Mutating a minibinder against a bacterial sigma-70 domain

Target, a bacterial RNA polymerase sigma-70 region 2 domain-containing protein: MRRSYGSIAQRYPKISLSEEGFLILEAQNGSKKSRDELILRHISFLAFRIRRIIFPSLVQRFGDDLLGEVILIVYKKIESYDLNYRDKQGNPHPVKFMSYIWKRIDGFIIDSLKKEMREPASYKDIEDVAQMCAKTTKDIRKVRKI

Starting binder, 71 residues: MREEIEDAILILFFIHVQLDYLYSFARQHLHGERGERIERILEELRETFDEKSEEVIKELNKILEEIEEEQ

Predicted complex (target, then binder):
């Protein structure tokens, strides 16, 4: 996983909730520039969630692929974001973008971890699961498939 | 050291996200006088945290700048 995501985030000064909403609106209307800006503003946070949830040895092998999948979810959430979000009384209640999506992001990361732990498809995958669960299963290499 | 400070800023951001989520949950789903009381408490907590965390983030950014100058 890249160590320089923090330097990417430093390029983007803090923006207000209304400025974030404008970026989302532009992205919903087809602006790839605004869509990509939303991703870059959050990429260090997305990587951080992966590092906090996924065991370190798997992050090294798997983290970049998982980050790519998380980014695709964020793209879909940009399109579905409700810019007219309202509370139970019907009053406008704008919500920070990441507050809207963070549970979906964490849930996906957790599900991806569970999939890797339950469905090793090769000897390498078996070694990854062994590292997650125990330190003593080095003999798993004996069952390696091609 | 740089990575630990950057992580601290990200932790503060995530706490803010979770407080915002809780406040939104109360506004959407909690009804009656208890719901309104919880809503007010969460709004105050979120606002206080935002103010204090911004102060902490400013100091953390100064530390990051000092590290860069020291090379």
């Amino acid at each position: 996983m890249r160590r320089s995501y923090g330097s990417i985030a430093q390029r983007y000064p803090k923006i207000s909730l209304s400025e974030e909403g404008f970026l989302i609106l532009e992205a919903q209307n087809g602006s790839k520039k605004s869509r990509d800006e939303l991703i870059l503003r959050h990429i260090s946070f997305l990587a951080f969630r992966i590092r906090r949830i996924i065991f370190p040895s798997l992050v090294q092998r798997f983290g970049d692929d998982l980050l790519g999948e998380v980014i695709l979810i964020v793209y879909k959430k940009i399109e579905s974001y409700d810019l007219n979000y309202r509370d139970k009384q019907g009053n406008p209640h704008p919500v920070k973008f990441m507050s809207y999506i963070w549970k979906r992001i964490d849930g996906f990361i957790i599900d991806s971890l569970k999939k890797e732990m339950r469905e090793p498809a090769s000897y390498k995958d078996i070694e990854d699961v062994a590292q997650m669960c125990a330190k003593t299963t080095k003999d798993i290499r004996k069952v390696r498939k091609i | 050291m740089r990575e630990e400070i950057e992580d601290a800023i990200l932790i503060l951001f995530f706490i803010h996200v979770q407080l915002d989520y809780l406040y939104s949950f109360a506004r959407q789903h909690l009804h009656g006088e208890r719901g309104e009381r919880i809503e007010r408490i969460l709004e105050e907590l979120r606002e206080t945290f935002d103010e204090k965390s911004e102060e902490v983030i400013k100091e953390l950014n100064k530390i990051l700048e000092e590290i860069e100058e020291e090379q």

The site combines helical surfaces around target F45, F48 and W102 with loops bearing K14, D87 and K96. The two-helix binder meets it mainly through its first helix. Every structure and binding outcome here is predicted, with nothing measured. Each candidate is made from and compared with the template, the best design so far.

1. Q: In the first helix, Y21 packs against target W102 and K103 and hydrogen-bonds to K103, while Q28 contacts target Y85, D87 and the R86 backbone. What does Y21Q+Q28Y do? A: It comes out far behind in the prediction, with no reliable placement on the target. Losing the ring at 21 or crowding the loop at 28 could be responsible. The starting design stays the template.

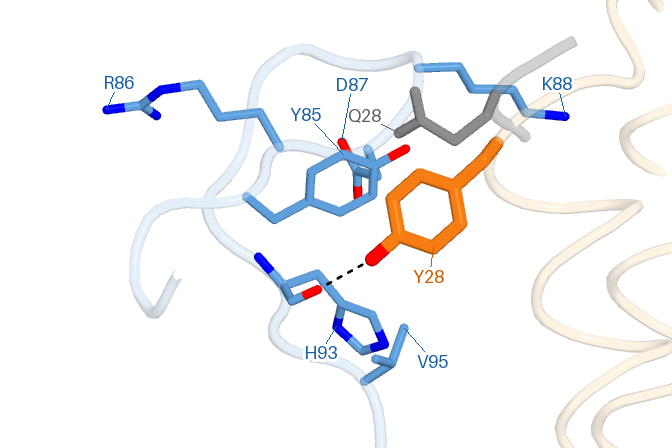
Q28Y beside target Y85, R86 and D87, with the old side chain gray, the new one orange and target residues blue. Only one of the repeated predictions is pictured each time, with dashes for its possible hydrogen bonds; the text goes by what most predictions agree on, which may be fewer bonds.

2. Q: Late in that helix, R27 forms a salt bridge with target D87 and hydrogen-bonds to K88 and H93. How does R27L fare? A: It is less likely to bind, by the model, and is dropped. Leucine still lies against D87 and H93 and keeps a backbone bond to K88, but the salt bridge and H93 bond disappear, suggesting that packing alone is insufficient here.

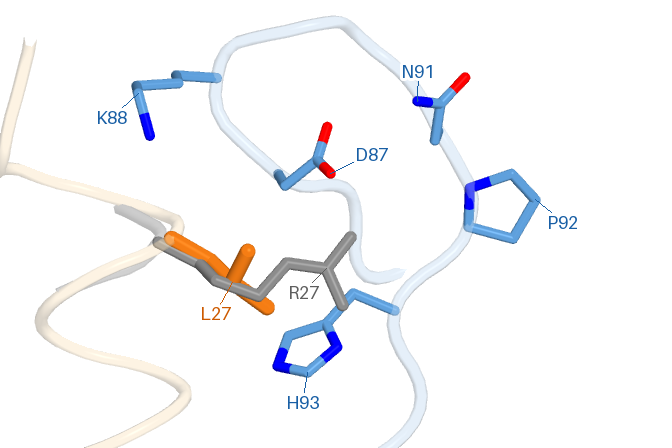
R27L near target D87, K88 and H93.

3. Q: What happens with R27Y, another replacement for the arginine paired with target D87? A: The prediction puts it far behind, without a dependable pose, so R27 stays. Like leucine, tyrosine lacks the positive charge, and its rigid ring may also fit the loop poorly.

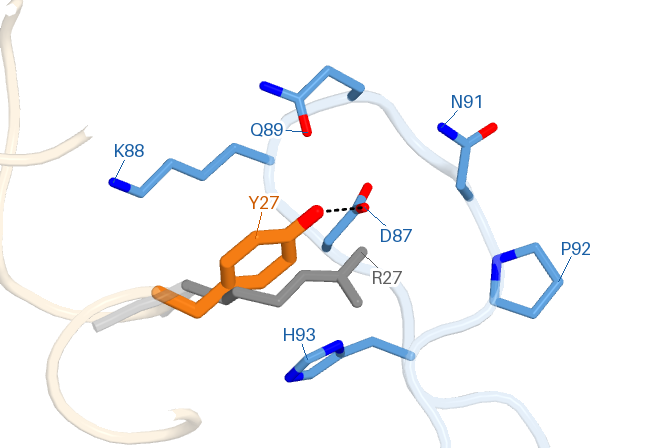
R27Y near target D87, K88 and H93.

4. Q: F13, in the first helix, rests on target F45 and M98, and H31, in the connecting loop, touches target K88. What follows from F13M+H31Q? A: The candidate is less likely to bind, by the model, and is discarded. Its placement is uncertain, leaving no contacts to show which mutation matters.

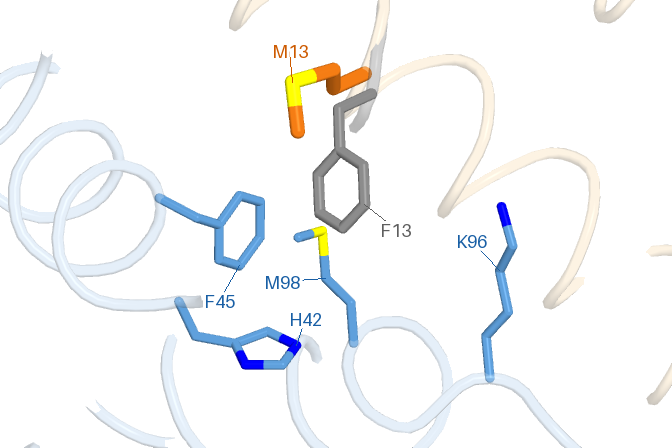
F13M near target F45 and M98.

5. Q: F14 sits against target F45, R49 and W102, while E68, in the second helix, grazes target Q10. How does F14M+E68L compare? A: It falls behind in the prediction, and the template stands. Methionine keeps the same partners, and L68 makes no lasting contact. Binder Q18 gains target W102, while binder L10 loses target S44. These small shifts do not clearly explain the result.

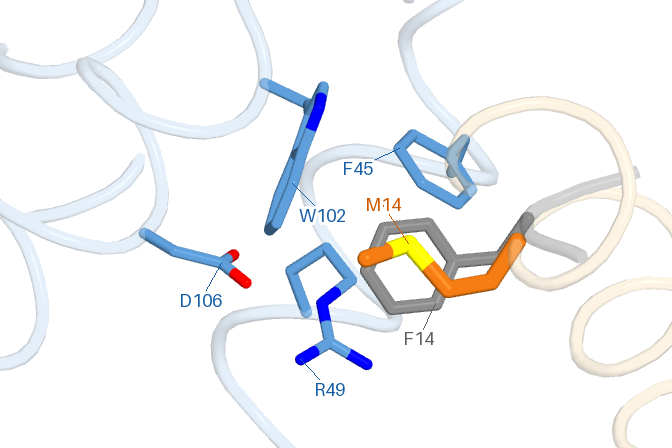
F14M among target F45, R49 and W102.

6. Q: Midway along the first helix, H16 leans on target K96. What is the effect of H16E? A: This candidate comes out far ahead in the prediction and becomes the template. Glutamate forms a salt bridge with target K14. A negative side chain probably suits this lysine-lined spot better than a mostly neutral histidine.

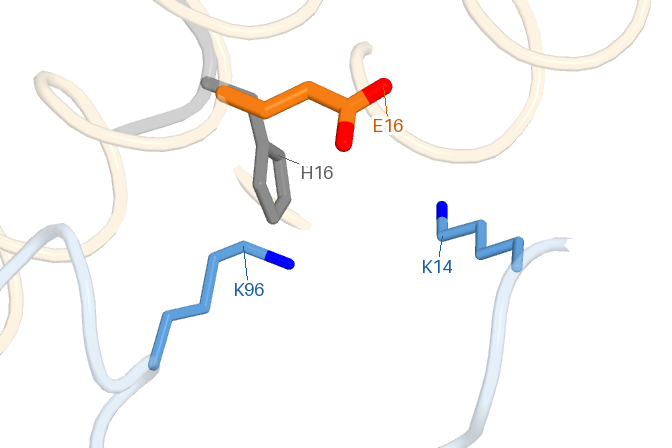
H16E with target K14 and K96.

7. Q: Near the binder's start, E6 brushes target R3 and G6; farther along, S24 touches and hydrogen-bonds to target H93. What comes of E6H+S24Q? A: By the model, binding is less likely, so neither mutation is kept. Binder H6 packs against target G6 and Q10, and Q24 retains H93 and adds V95. Binder Q28 gains a bond to target Y85, but binder residues 26 to 28 lose hydrogen bonds to target K88, P92 and R86. Disturbing that loop may outweigh the added packing.

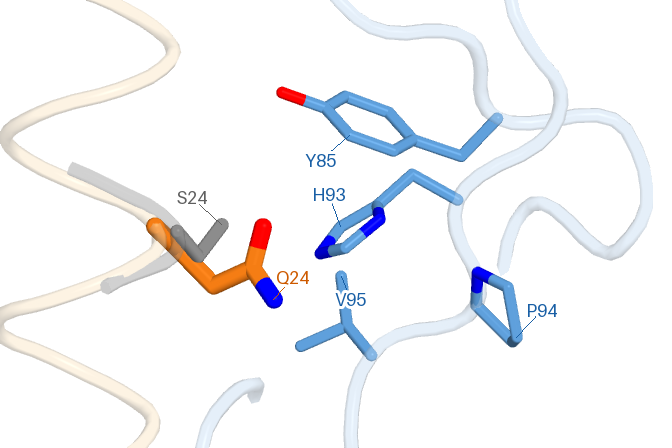
S24Q beside target H93 and V95.

8. Q: How does S24L fare, replacing the serine bonded to target H93? A: It moves ahead in the prediction and is adopted. Leucine leaves H93 for target P94, V95 and Y100, a largely nonpolar patch that plausibly rewards a hydrophobic side chain. Binder F13, E16 and D20 gain side-chain contact with target K96, although D20 loses its bond to the K96 backbone and binder V17 lets go of target M98 and S99.

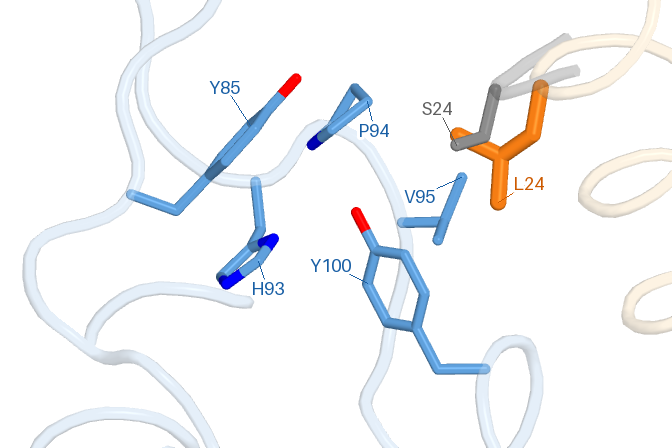
S24L near target P94, V95 and Y100.

9. Q: D7, early in the first helix, forms a salt bridge with target R51, and E16 now pairs with target K14 and K96. What does D7F+E16L do? A: It is far less likely to bind, by the model, and is rejected. No trustworthy pose emerges. Both mutations remove negative charges facing positive target residues, a plausible cause, though their shares cannot be separated.

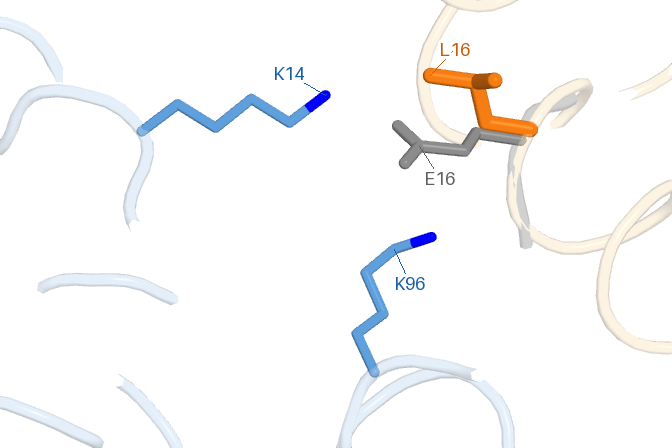
E16L, laid onto the template's pose, near target K14 and K96.

10. Q: L10 nestles against target S44, F45 and F48, and E16 engages the target lysines. What about L10I+E16G? A: The pair lands behind in the prediction and is set aside. Isoleucine keeps leucine's partners, but glycine holds no lasting contact. Binder F13 and D20 lose target K96, and binder R46 loses its bond to the target P94 backbone. The missing charge seems the likelier cause, and glycine may also loosen the helix.

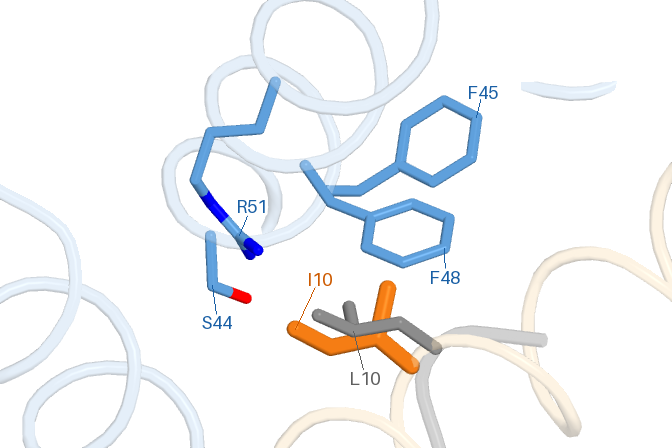
L10I against target S44, F45 and F48.

11. Q: L10 and F14, a helical turn apart, share target F45, and F14 also reaches R49 and W102. How does L10Q+F14L compare? A: It comes out about level in the prediction, so the template stays. The new glutamine preserves the packing and hydrogen-bonds to the F45 backbone, while L14 keeps F45 and R49 but misses W102. Binder E6 and L64 pick up target G6 and Q10, respectively. Gains and losses may cancel.

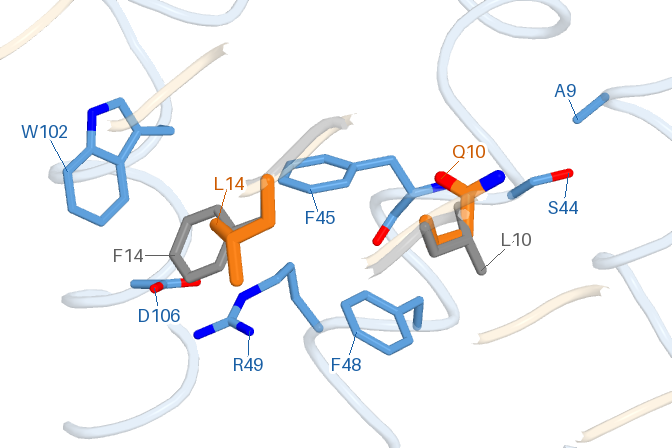
L10Q+F14L near target F45, F48, R49 and W102.

12. Q: I11 lies against target F48. What changes with I11E? A: By the model, binding is about as likely as before, and I11 is retained. Glutamate still touches F48 and adds a salt bridge to target R52. An exposed charge pair may only just repay the loss of a hydrophobic side chain.

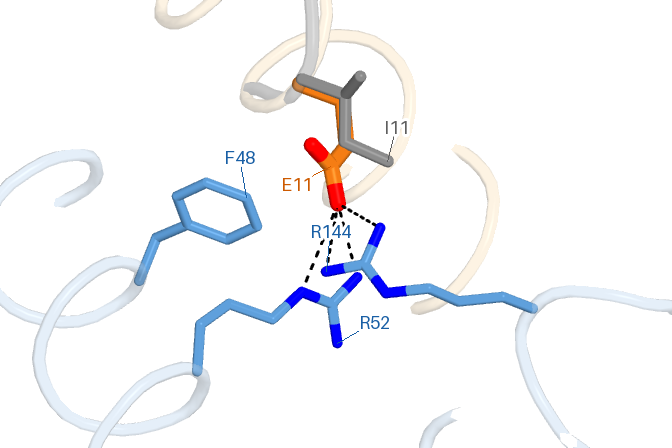
I11E beside target F48 and R52.

13. Q: With I11 on target F48 and E16 paired with target K14 and K96, what does I11L+E16A do? A: It trails far behind in the prediction and is dropped. Leucine keeps F48, but alanine has no stable partner and the binder shifts. Binder F13 and D20 again lose target K96, and binder R46 loses target P94. Since alanine favors helices, the resemblance to candidate 10 points toward the lost charge, although neither candidate isolates it.

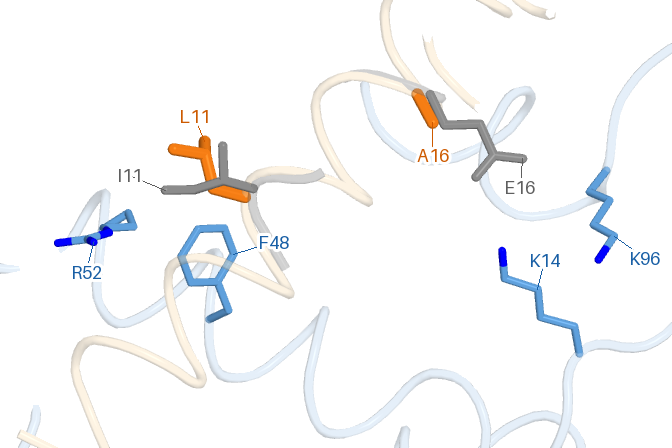
I11L+E16A with target F48, K14 and K96.

14. Q: L10 contacts target S44, F45 and F48, while V17, in the middle of the first helix, touches target W102. What results from L10Y+V17A? A: The model makes binding far less likely and finds no convincing pose, so the template is unchanged. Tyrosine may be too bulky at 10, or alanine too small at 17.

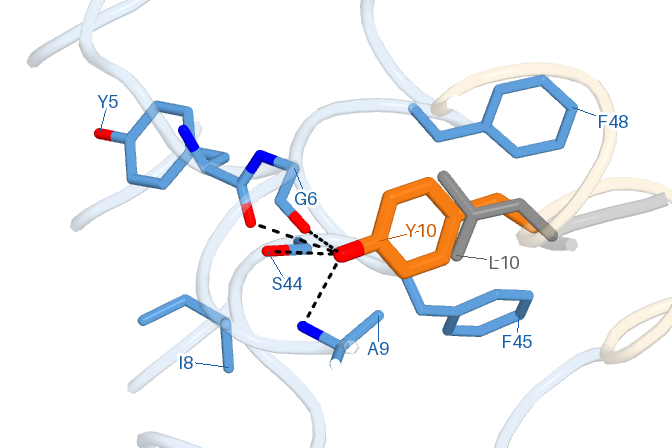
L10Y near target S44, F45 and F48.

15. Q: V17 touches target W102, and N61, in the second helix, only skims target Q10. How does V17Y+N61R fare? A: It comes out ahead in the prediction and becomes the template. Y17 spans target F45, M98, S99 and W102, while binder F13 gives up F45, M98 and K96. R61 packs against and hydrogen-bonds to target Q10, which binder L64 also reaches, and binder E6 meets target S7. Fuller aromatic packing, the longer reach of arginine, or both may help.

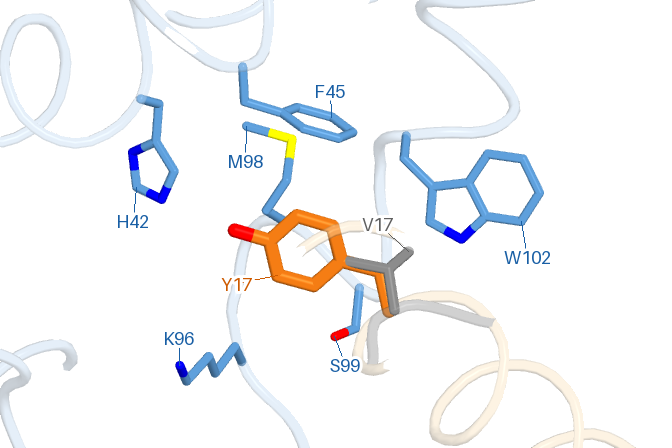
V17Y among target F45, M98, S99 and W102.

16. Q: Q71, at the binder's tail, has no lasting target contact. What does Q71E do? A: The prediction is essentially unchanged, and Q71 stays. Glutamate finds no steady partner either, probably because the tail lies away from the site.

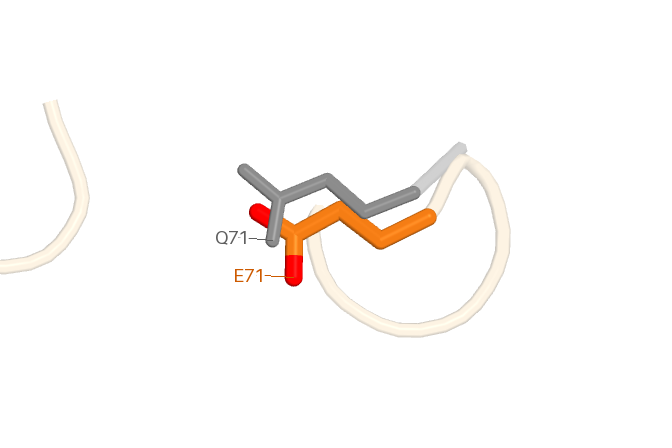
Q71E, with no target residue near enough to be drawn.

The best design overall is candidate 15, carrying H16E+V17Y+S24L+N61R. It comes out far ahead of the start in the prediction, with a confidently modelled interface.

Final binder: MREEIEDAILILFFIEYQLDYLYLFARQHLHGERGERIERILEELRETFDEKSEEVIKELRKILEEIEEEQ

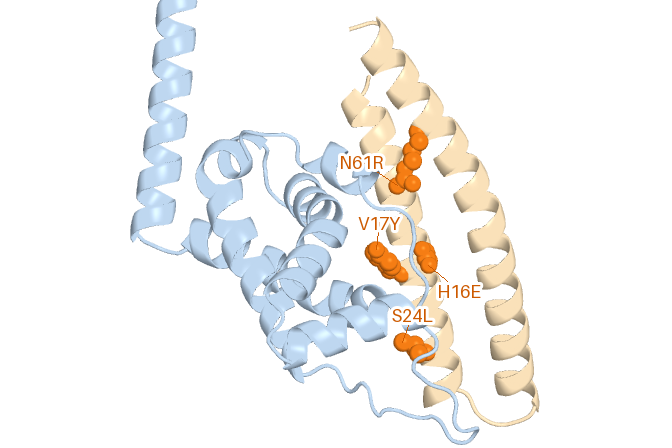
The final complex, with the target pale blue, the binder pale orange and the mutated side chains as orange spheres.

What does this target want? The predictions favor a helix with a hydrophobic face and well-placed charges. The clearest single-mutation evidence supports glutamate at binder 16 near target K14 and K96, leucine at 24 on target P94, V95 and Y100, and arginine at 27 opposite target D87.

Binder L10, I11, F14, Y17 and Y21 cover the aromatic surface of target F45, F48 and W102, with some latitude at 10, 11 and 14. Tyrosine at 17 and arginine at 61, beside target Q10, are favored as a pair. Binder D7, D20 and E54 add polar links to target R51, S99 and K14, though none is tested alone.

The predictions argue against leucine or tyrosine at 27 and against combinations that remove the charge at 16, replace Y21 and Q28, or enlarge 10 while shrinking 17. An extra salt bridge at 11 or a charge at the tail offers no predicted gain.